Designing a minibinder against a bacterial SnoaL-like domain-containing protein

The target is a bacterial SnoaL-like domain-containing protein, possibly one domain of it: MSTAATDEAAVRELHRGFIDANKVGDVAFLKAHMVPGDKLIWDNLNKSVYIGLDHICRLWEYLRYVSGGVPAQVEVWDEQVHVVGDLAWVHAMMRFQADFGPVGKVDMPSRETEIWQRIDGEWKMVHFHCSIHEPEGAEGGL

Starting binder: EEITIYSFARKLAERFLEDEEDKKKAREALDMSDEDAFVALAEVIASQKKKGNHMFNDRKFFDFLRKKNQFPKDSEVYKKAMEILK

Predicted starting complex, target first:
């Protein structure tokens, strides 16, 4: 029996699993919980758009390759989960810190949005978006 | 374990690229000289970028490869690769 509160708890658990997967580049989590094929749209922190599950899996494999498998540190706070029927979205503040070896270190305060869709009774992520968060906003801006 | 021009070319052909045209080019780089392979891989990455497949910090990665192969920053091989990745 699915209710809004039950669905919110399920999506929140998936979001936390996603954050944990992101720390270690757990491609198995992506394959299990992202929508298959090219319906997945992923706006990554490096300003690139990755269309499709296989595409983002290759990125995570590449990052593990260049990092030698060193886990990232990921802090999240102010997590919000909203559910409307078979759609849900998550917003969180994030600080992502990683040492990707030759391609450099990342320490990026950011904002992330996830869109989840219930497909055949299971929640699958269909969209990820991440952008840089500057606590005082853009220099000189409001 | 060690990242080289040729180990990267193998990884590109085996895992990191999807399209067969660019995979073939990456495999061909395995039989090239260091300088030709360096440029050929820059062309593969630039081709991927035009297709929307952006590699994280590709220019910095190629600077790392340059250093490992002792190509000076003012070398023609490095300048050519950086222009290709532009």
């Amino acid at each position: 029996m699915s209710t809004a509160a039950t669905d919110e708890a399920a999506v929140r658990e998936l979001h936390r699993g996603f954050i944990d997967a992101n720390k270690v580049g757990d491609v198995a989590f992506l394959k299990a919980h992202m929508v298959p094929g090219d319906k997945l749209i992923w706006d990554n922190l490096n300003k690139s758009v990755y269309i499709g599950l296989d595409h983002i899996c290759r990125l995570w494999e590449y990052l593990r390759y260049v990092s030698g498998g060193v886990p990232a540190q990921v802090e999240v706070w102010d997590e919000q989960v909203h559910v409307v029927g078979d759609l849900a979205w998550v917003h969180a503040m994030m600080r992502f810190q990683a040492d990707f070896g030759p391609v450099g270190k990342v320490d990026m305060p950011s904002r992330e949005t996830e869109i989840w869709q219930r497909i055949d009774g299971e929640w699958k992520m269909v969209h990820f978006h991440c952008s840089i968060h500057e606590p005082e906003g853009a220099e000189g801006g409001l | 374990e060690e990242i080289t021009i040729y180990s990267f070319a193998r990884k590109l052909a085996e895992r990191f690229l999807e399209d067969e045209e660019d995979k073939k080019k990456a495999r061909e780089a395995l039989d090239m000289s260091d300088e030709d392979a360096f440029v050929a891989l820059a062309e593969v990455i630039a081709s991927q970028k035009k297709k929307g497949n952006h590699m994280f910090n590709d220019r910095k990665f190629f600077d790392f490869l340059r250093k490992k192969n002792q190509f000076p920053k003012d070398s023609e091989v490095y300048k050519k690769a950086m222009e290709i990745l532009k």

Every structure and every effect on binding described here comes from computation, not from experiment.

1. Q: What does Lys11Phe, in the binder's first helix, do? A: It brings a large predicted gain, and this variant becomes the parent sequence. Lys11 rests against target Tyr65 alone, whereas Phe11 also reaches Glu61 and Tyr62 on the same target helix. Binder Phe8 now engages Tyr65 and binder Ile3 meets target Pro102, although binder Phe16 leaves Glu61 and Tyr65. A broad, nonpolar ring probably suits this pair of tyrosines better than a flexible, charged chain does.

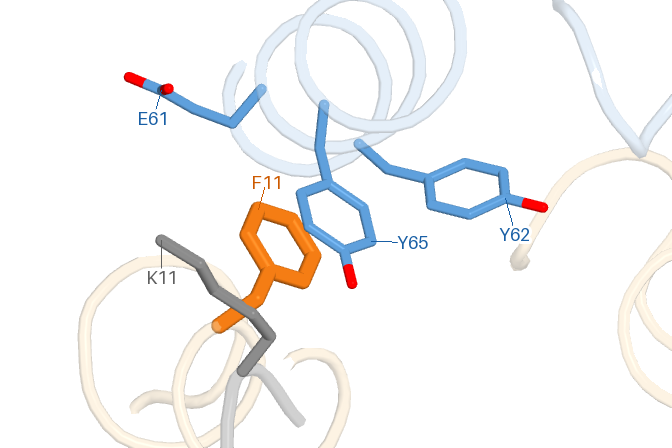
Lys11Phe, with the old side chain in gray, the new one in orange and target Glu61, Tyr62 and Tyr65 in blue. Throughout, dashed lines are the polar contacts of just the one model drawn; only those that persist from model to model count as bonds in the text.

2. Q: How do Phe11Tyr and Arg15His, both in the first helix, fare together? A: The variant ranks lower than the parent sequence. Tyr11 keeps target Tyr65 but loses Glu61 and Tyr62, and His15 only grazes Glu61, with which Arg15 forms a salt bridge. Hydrogen bonds from binder Ser7 and Phe8 to Tyr65 also disappear. Either substitution could be responsible.

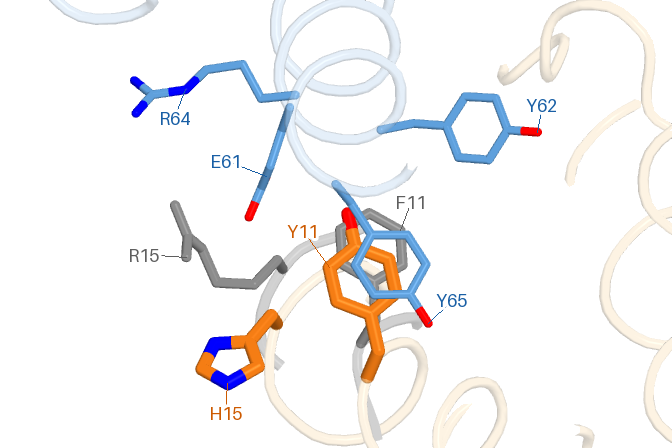
Phe11Tyr and Arg15His beside target Glu61, Tyr62, Arg64 and Tyr65.

3. Q: What about Phe8Leu and Phe11Leu in the first helix, with Gly52Phe in a loop? A: This variant is far less likely to bind, by the model. It has no reliable placement on the target, so its contacts are unknown. It removes two rings that lie against target Tyr65 and adds bulk near target Tyr50 and His55, any of which might upset the fit.

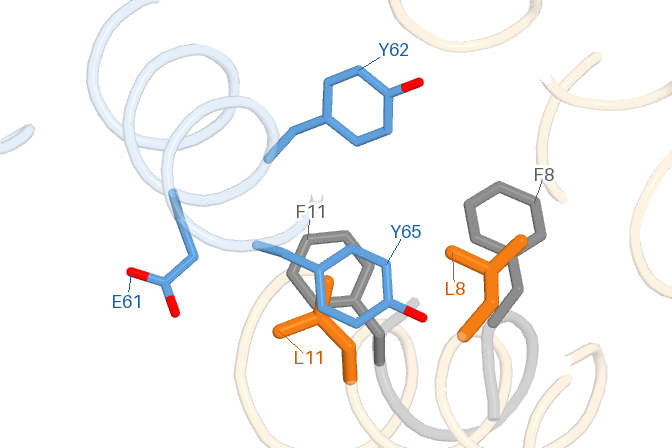
Phe11Leu and Phe8Leu with target Glu61, Tyr62 and Tyr65.

4. Q: What follows from Ile3Asn and Phe56Leu in loops, plus Phe61Glu in the fourth helix? A: A large predicted loss. Asn3 lets go of target Tyr65 and Pro102. Phe56 lies among target Asn46, Tyr62, Leu63, Phe100, Val103 and Val106, but Leu56 retains only Tyr62. Glu61 of the binder hydrogen-bonds to that tyrosine, giving up the ring's packing against target Tyr65, Val66, Pro102 and Val103. Losing so much nonpolar contact at once is a plausible cause.

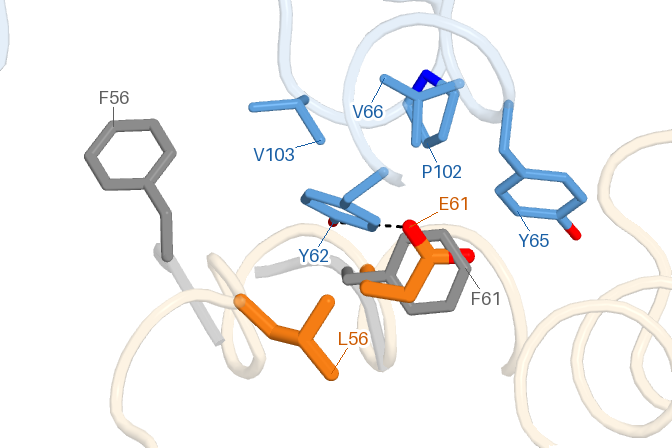
Phe56Leu and Phe61Glu near target Tyr62, Tyr65, Val66, Pro102 and Val103, with the old binder overlaid on the new pose.

5. Q: Does Phe16Tyr, in the first helix, change the picture? A: It is predicted to be harmless but no improvement, so Phe16 stays. Both rings lie against target Arg58 and Tyr62, although a backbone hydrogen bond to Arg58 drops out. The added hydroxyl finds no target partner, which may be why it offers nothing.

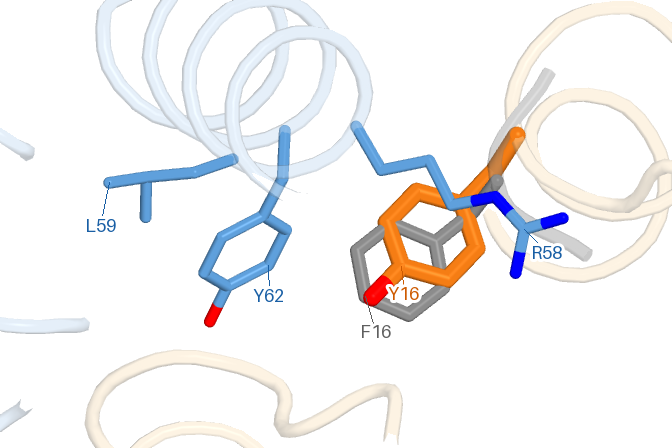
Phe16Tyr alongside target Arg58, Leu59 and Tyr62.

6. Q: What if Phe11Tyr is paired with Lys60Ala in the fourth helix? A: The pair is strongly disfavored by the calculation. Tyr11 hydrogen-bonds to the backbone of target Tyr62 and touches Tyr62 and Tyr65, but leaves Glu61. Ala60 still meets target Val103, as the lysine does. These modest shifts do not explain so large a drop, and the two effects cannot be separated.

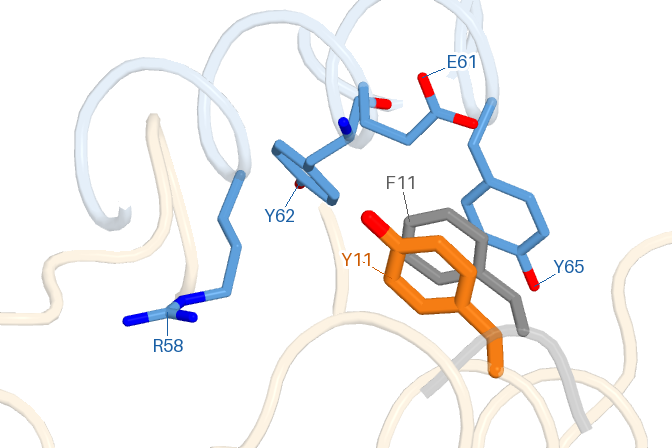
Phe11Tyr among target Arg58, Glu61, Tyr62 and Tyr65.

7. Q: How does Ile3Val, in the binder's N-terminal loop, do alone? A: It ranks lower. Ile3 spans target Tyr65 and Pro102, while valine, one carbon smaller, reaches only Tyr65 here. The missing proline contact may outweigh new hydrogen bonds from binder Asn53 to target His55 and Arg58.

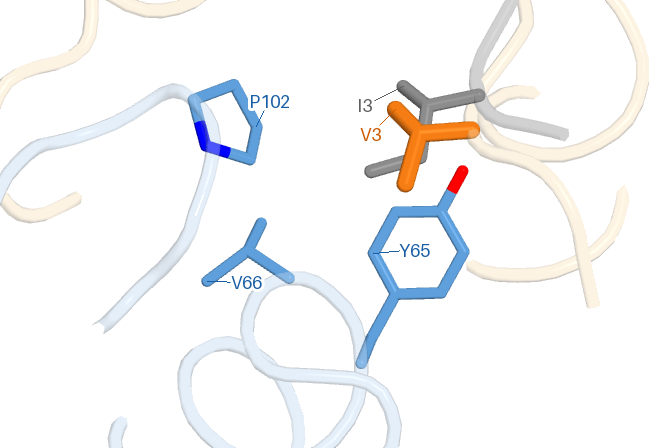
Ile3Val near target Tyr65, Val66 and Pro102.

8. Q: And Ile3Val combined with Asn53Val and Lys60Tyr? A: The combination is predicted to be very harmful. Val3 again misses target Pro102. In the loop, Val53 keeps target His55 and adds Arg58, but Tyr60 only brushes target Pro102 and Val103, where Lys60 sits against the valine. Thinner coverage of that patch may contribute.

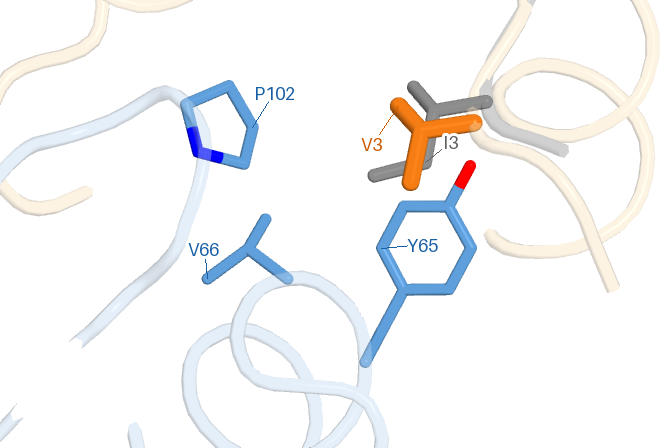
The Ile3Val substitution with target Tyr65, Val66 and Pro102.

9. Q: What comes of Phe56Asp together with Phe64Arg in the fourth helix? A: The variant ranks far lower, and the model cannot settle on a bound arrangement. In the parent sequence, Phe56 occupies a largely nonpolar site and Phe64 covers target Pro102. Charged groups are costly to remove from water, which could count against either replacement.

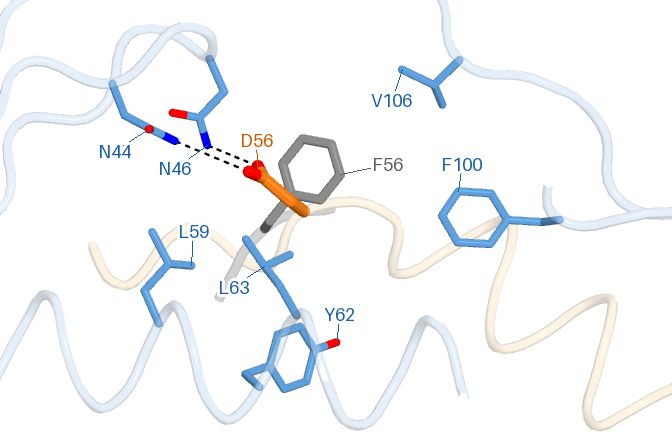
Phe56Asp with target residues including Asn44, Asn46, Tyr62, Leu63 and Phe100.

10. Q: What is the effect of Phe64Thr by itself? A: It is a predicted loss. Thr64 still touches target Pro102 and even hydrogen-bonds to its backbone, but binder Phe61 loses target Tyr65. The new bond apparently cannot replace a large ring, which may also help position the neighboring phenylalanine.

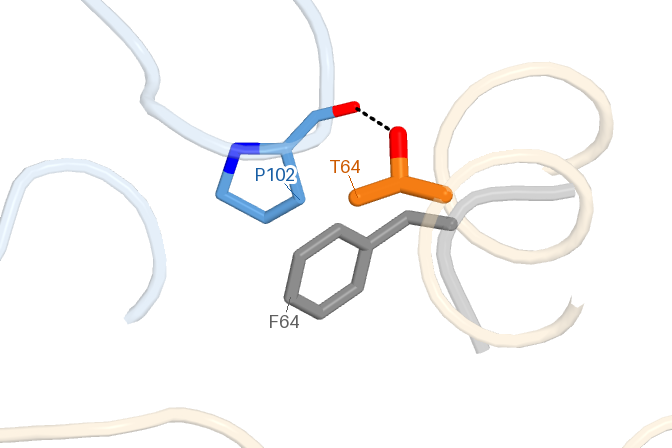
Phe64Thr next to target Pro102.

11. Q: Where do Arg15Lys and Phe56Gln take the design? A: It is more likely to bind, by the model, and both substitutions enter the parent sequence. Lys15 lies against target Glu61 without arginine's salt bridge, but also without its closeness to the positive target Arg64. Gln56 trades the ring's broad packing for hydrogen bonds to target Asn46 and Tyr50 and contact with Leu59, keeping a backbone bond to Tyr62. Binder Asn53 and His54 gain hydrogen bonds to target Arg58 and Tyr50, respectively. Polar pairing, reduced repulsion or both could explain the gain.

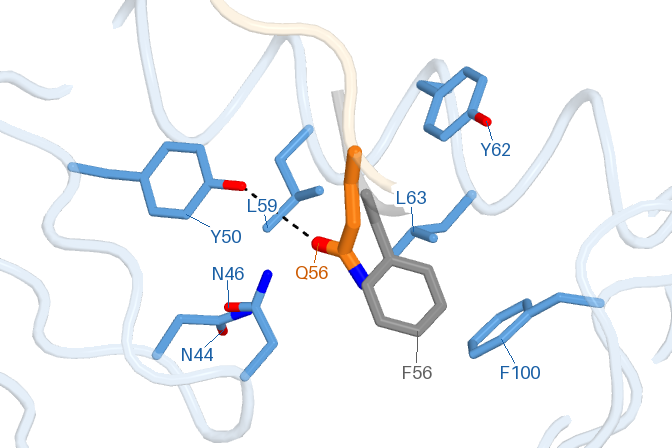
Phe56Gln amid target residues including Asn44, Asn46, Tyr50, Leu59 and Tyr62.

12. Q: How does Phe16Tyr behave in this parent sequence? A: Here it is disfavored by the calculation. Tyr16 adds target Tyr62 to the existing Arg58 contact, but binder Lys15 and Glu18 stop packing against target Glu61 and Arg58, respectively, and binder His54 loses its hydrogen bond to target Tyr50. The cost of this substitution seems to depend on the residues around it.

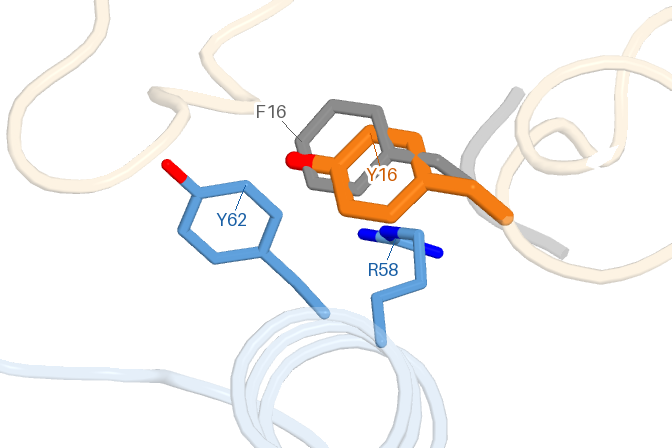
Phe16Tyr beside target Arg58 and Tyr62.

13. Q: What happens with the adjacent loop substitutions Asn53Gln and His54Asn? A: Together they are predicted to be harmful. The longer Gln53 touches target Arg58 without hydrogen-bonding to it, and Asn54 loses both the packing and the hydrogen bond that histidine makes with target Tyr50. Length and shape probably matter here as well as polarity.

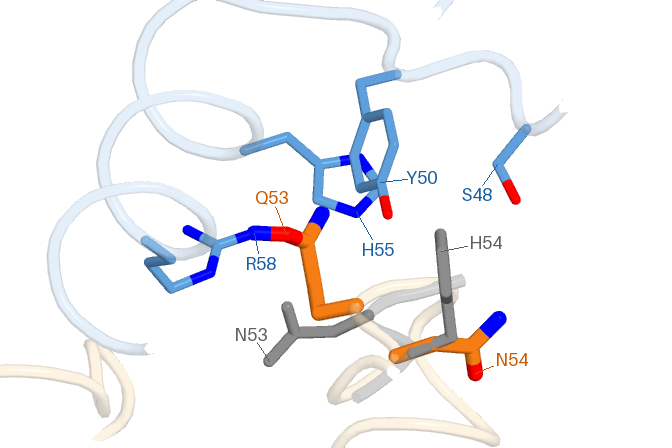
Asn53Gln and His54Asn with target Ser48, Tyr50, His55 and Arg58.

14. Q: What does adding a hydroxyl through Phe61Tyr do? A: The result is a large predicted loss. Tyr61 keeps target Val66, Pro102 and Val103 but no longer meets Tyr65. The hydroxyl gains no hydrogen bond to the target, so it may be crowding a snug, nonpolar site.

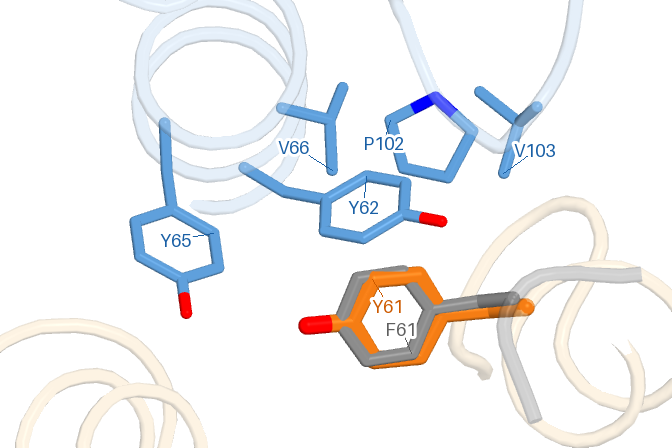
Phe61Tyr among target Tyr62, Tyr65, Val66, Pro102 and Val103.

15. Q: How does the first helix respond to Ser7Met and Lys15Tyr? A: The variant is much less likely to bind, by the model, and no dependable complex emerges. Methionine lacks the hydroxyl that lets Ser7 hydrogen-bond to target Tyr65, and Tyr15 removes a positive charge beside target Glu61. Either change, or the added bulk, might be responsible.

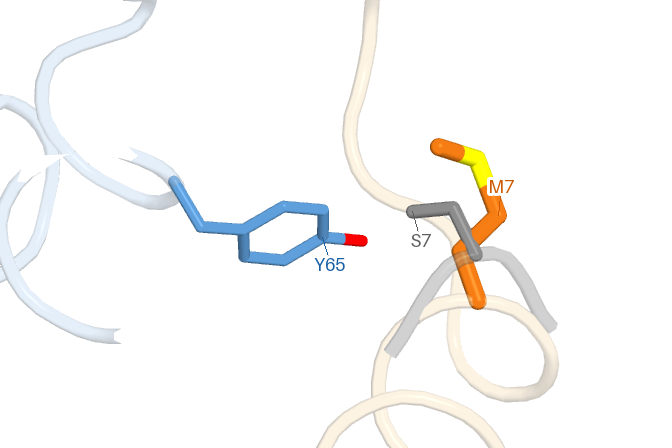
Ser7Met with target Tyr65.

16. Q: What about Lys15Ile alone? A: It ranks lower. Ile15 still touches target Glu61, while binder Asn53 shifts from target Arg58 to His55. A branched, uncharged side chain is probably a poorer neighbor for glutamate than lysine is, though the contacts at this position show no difference.

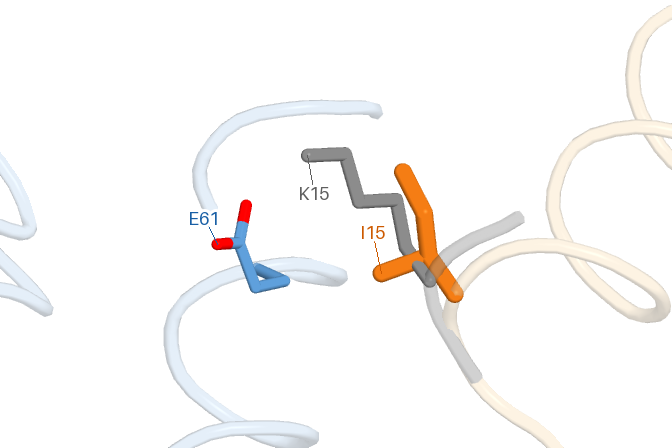
Lys15Ile next to target Glu61.

17. Q: How do Phe11His and Asn53Gly compare with the parent sequence? A: They are heavily disfavored by the calculation. The smaller, more polar His11 holds target Glu61 and Tyr65 but not Tyr62. Gly53, lacking a side chain, gives up target Arg58 and scarcely reaches His55. Both losses may contribute.

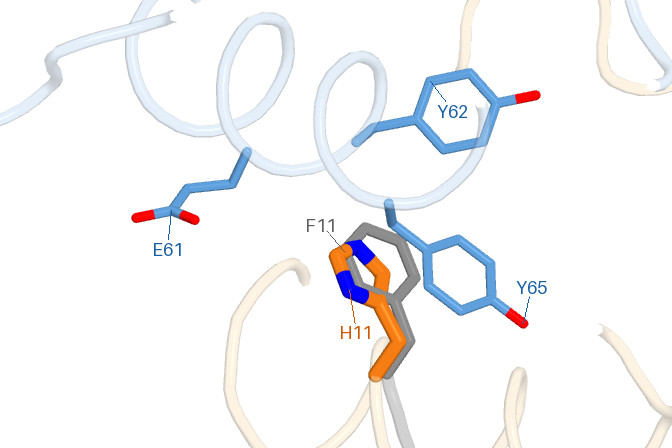
Phe11His against target Glu61, Tyr62 and Tyr65.

18. Q: What results from Ile3Val with Leu17Ala in a loop and Arg59Lys in the fourth helix? A: The set is predicted to be helpful, and all three are kept. This time Val3 reaches both target Tyr65 and Pro102, losing only Val66. Ala17 just skims target Arg58, where leucine makes no lasting contact, and neither residue at binder position 59 engages the target. Binder Phe16 regains target Tyr62 and its backbone bond to Arg58, while binder Glu18 exchanges its Arg58 salt bridge for a hydrogen bond to target His55. The benefit may be indirect, and no single substitution can claim it.

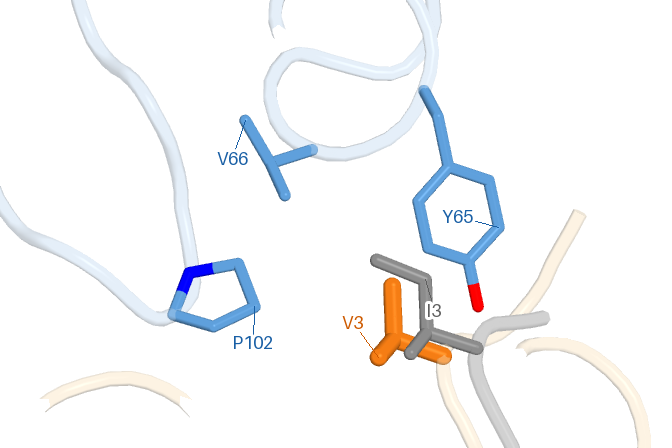
Ile3Val alongside target Tyr65, Val66 and Pro102.

Variant 18 is the best design overall, carrying Ile3Val, Lys11Phe, Arg15Lys, Leu17Ala, Phe56Gln and Arg59Lys. It ranks far higher than the starting binder, and its interface is predicted with confidence.

Final sequence: EEVTIYSFARFLAEKFAEDEEDKKKAREALDMSDEDAFVALAEVIASQKKKGNHMQNDKKFFDFLRKKNQFPKDSEVYKKAMEILK

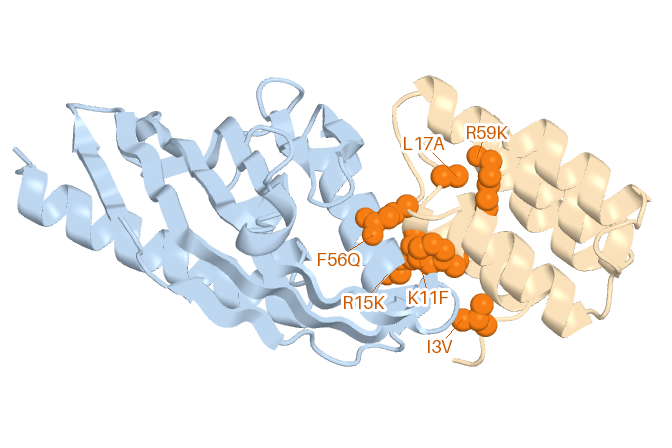
The final complex, with the target in pale blue, the binder in pale orange and side chains that differ from the start as orange spheres.

What does this target want from a binder? The predictions favor phenylalanine rings on its Tyr62 and Tyr65 surface and on the neighboring Val66, Pro102 and Val103 patch. Single substitutions support binder Phe11, Phe61 and Phe64 most clearly. Around them, binder Ser7 and Phe8 hold target Tyr65, and a branched nonpolar residue at binder position 3 does best when it also reaches target Pro102.

Elsewhere the predictions favor polar partners: binder Lys15 beside target Glu61, binder Asn53 and His54 against target Arg58 and Tyr50, and binder Gln56 near target Asn44 and Asn46, though that glutamine's gain is seen only together with Lys15. They argue against tyrosine at binder positions 16 and 61, threonine at 64 and isoleucine at 15. Less directly, because the evidence comes from combined substitutions, they also discourage replacing Phe11 or putting a charge at binder positions 56, 61 or 64.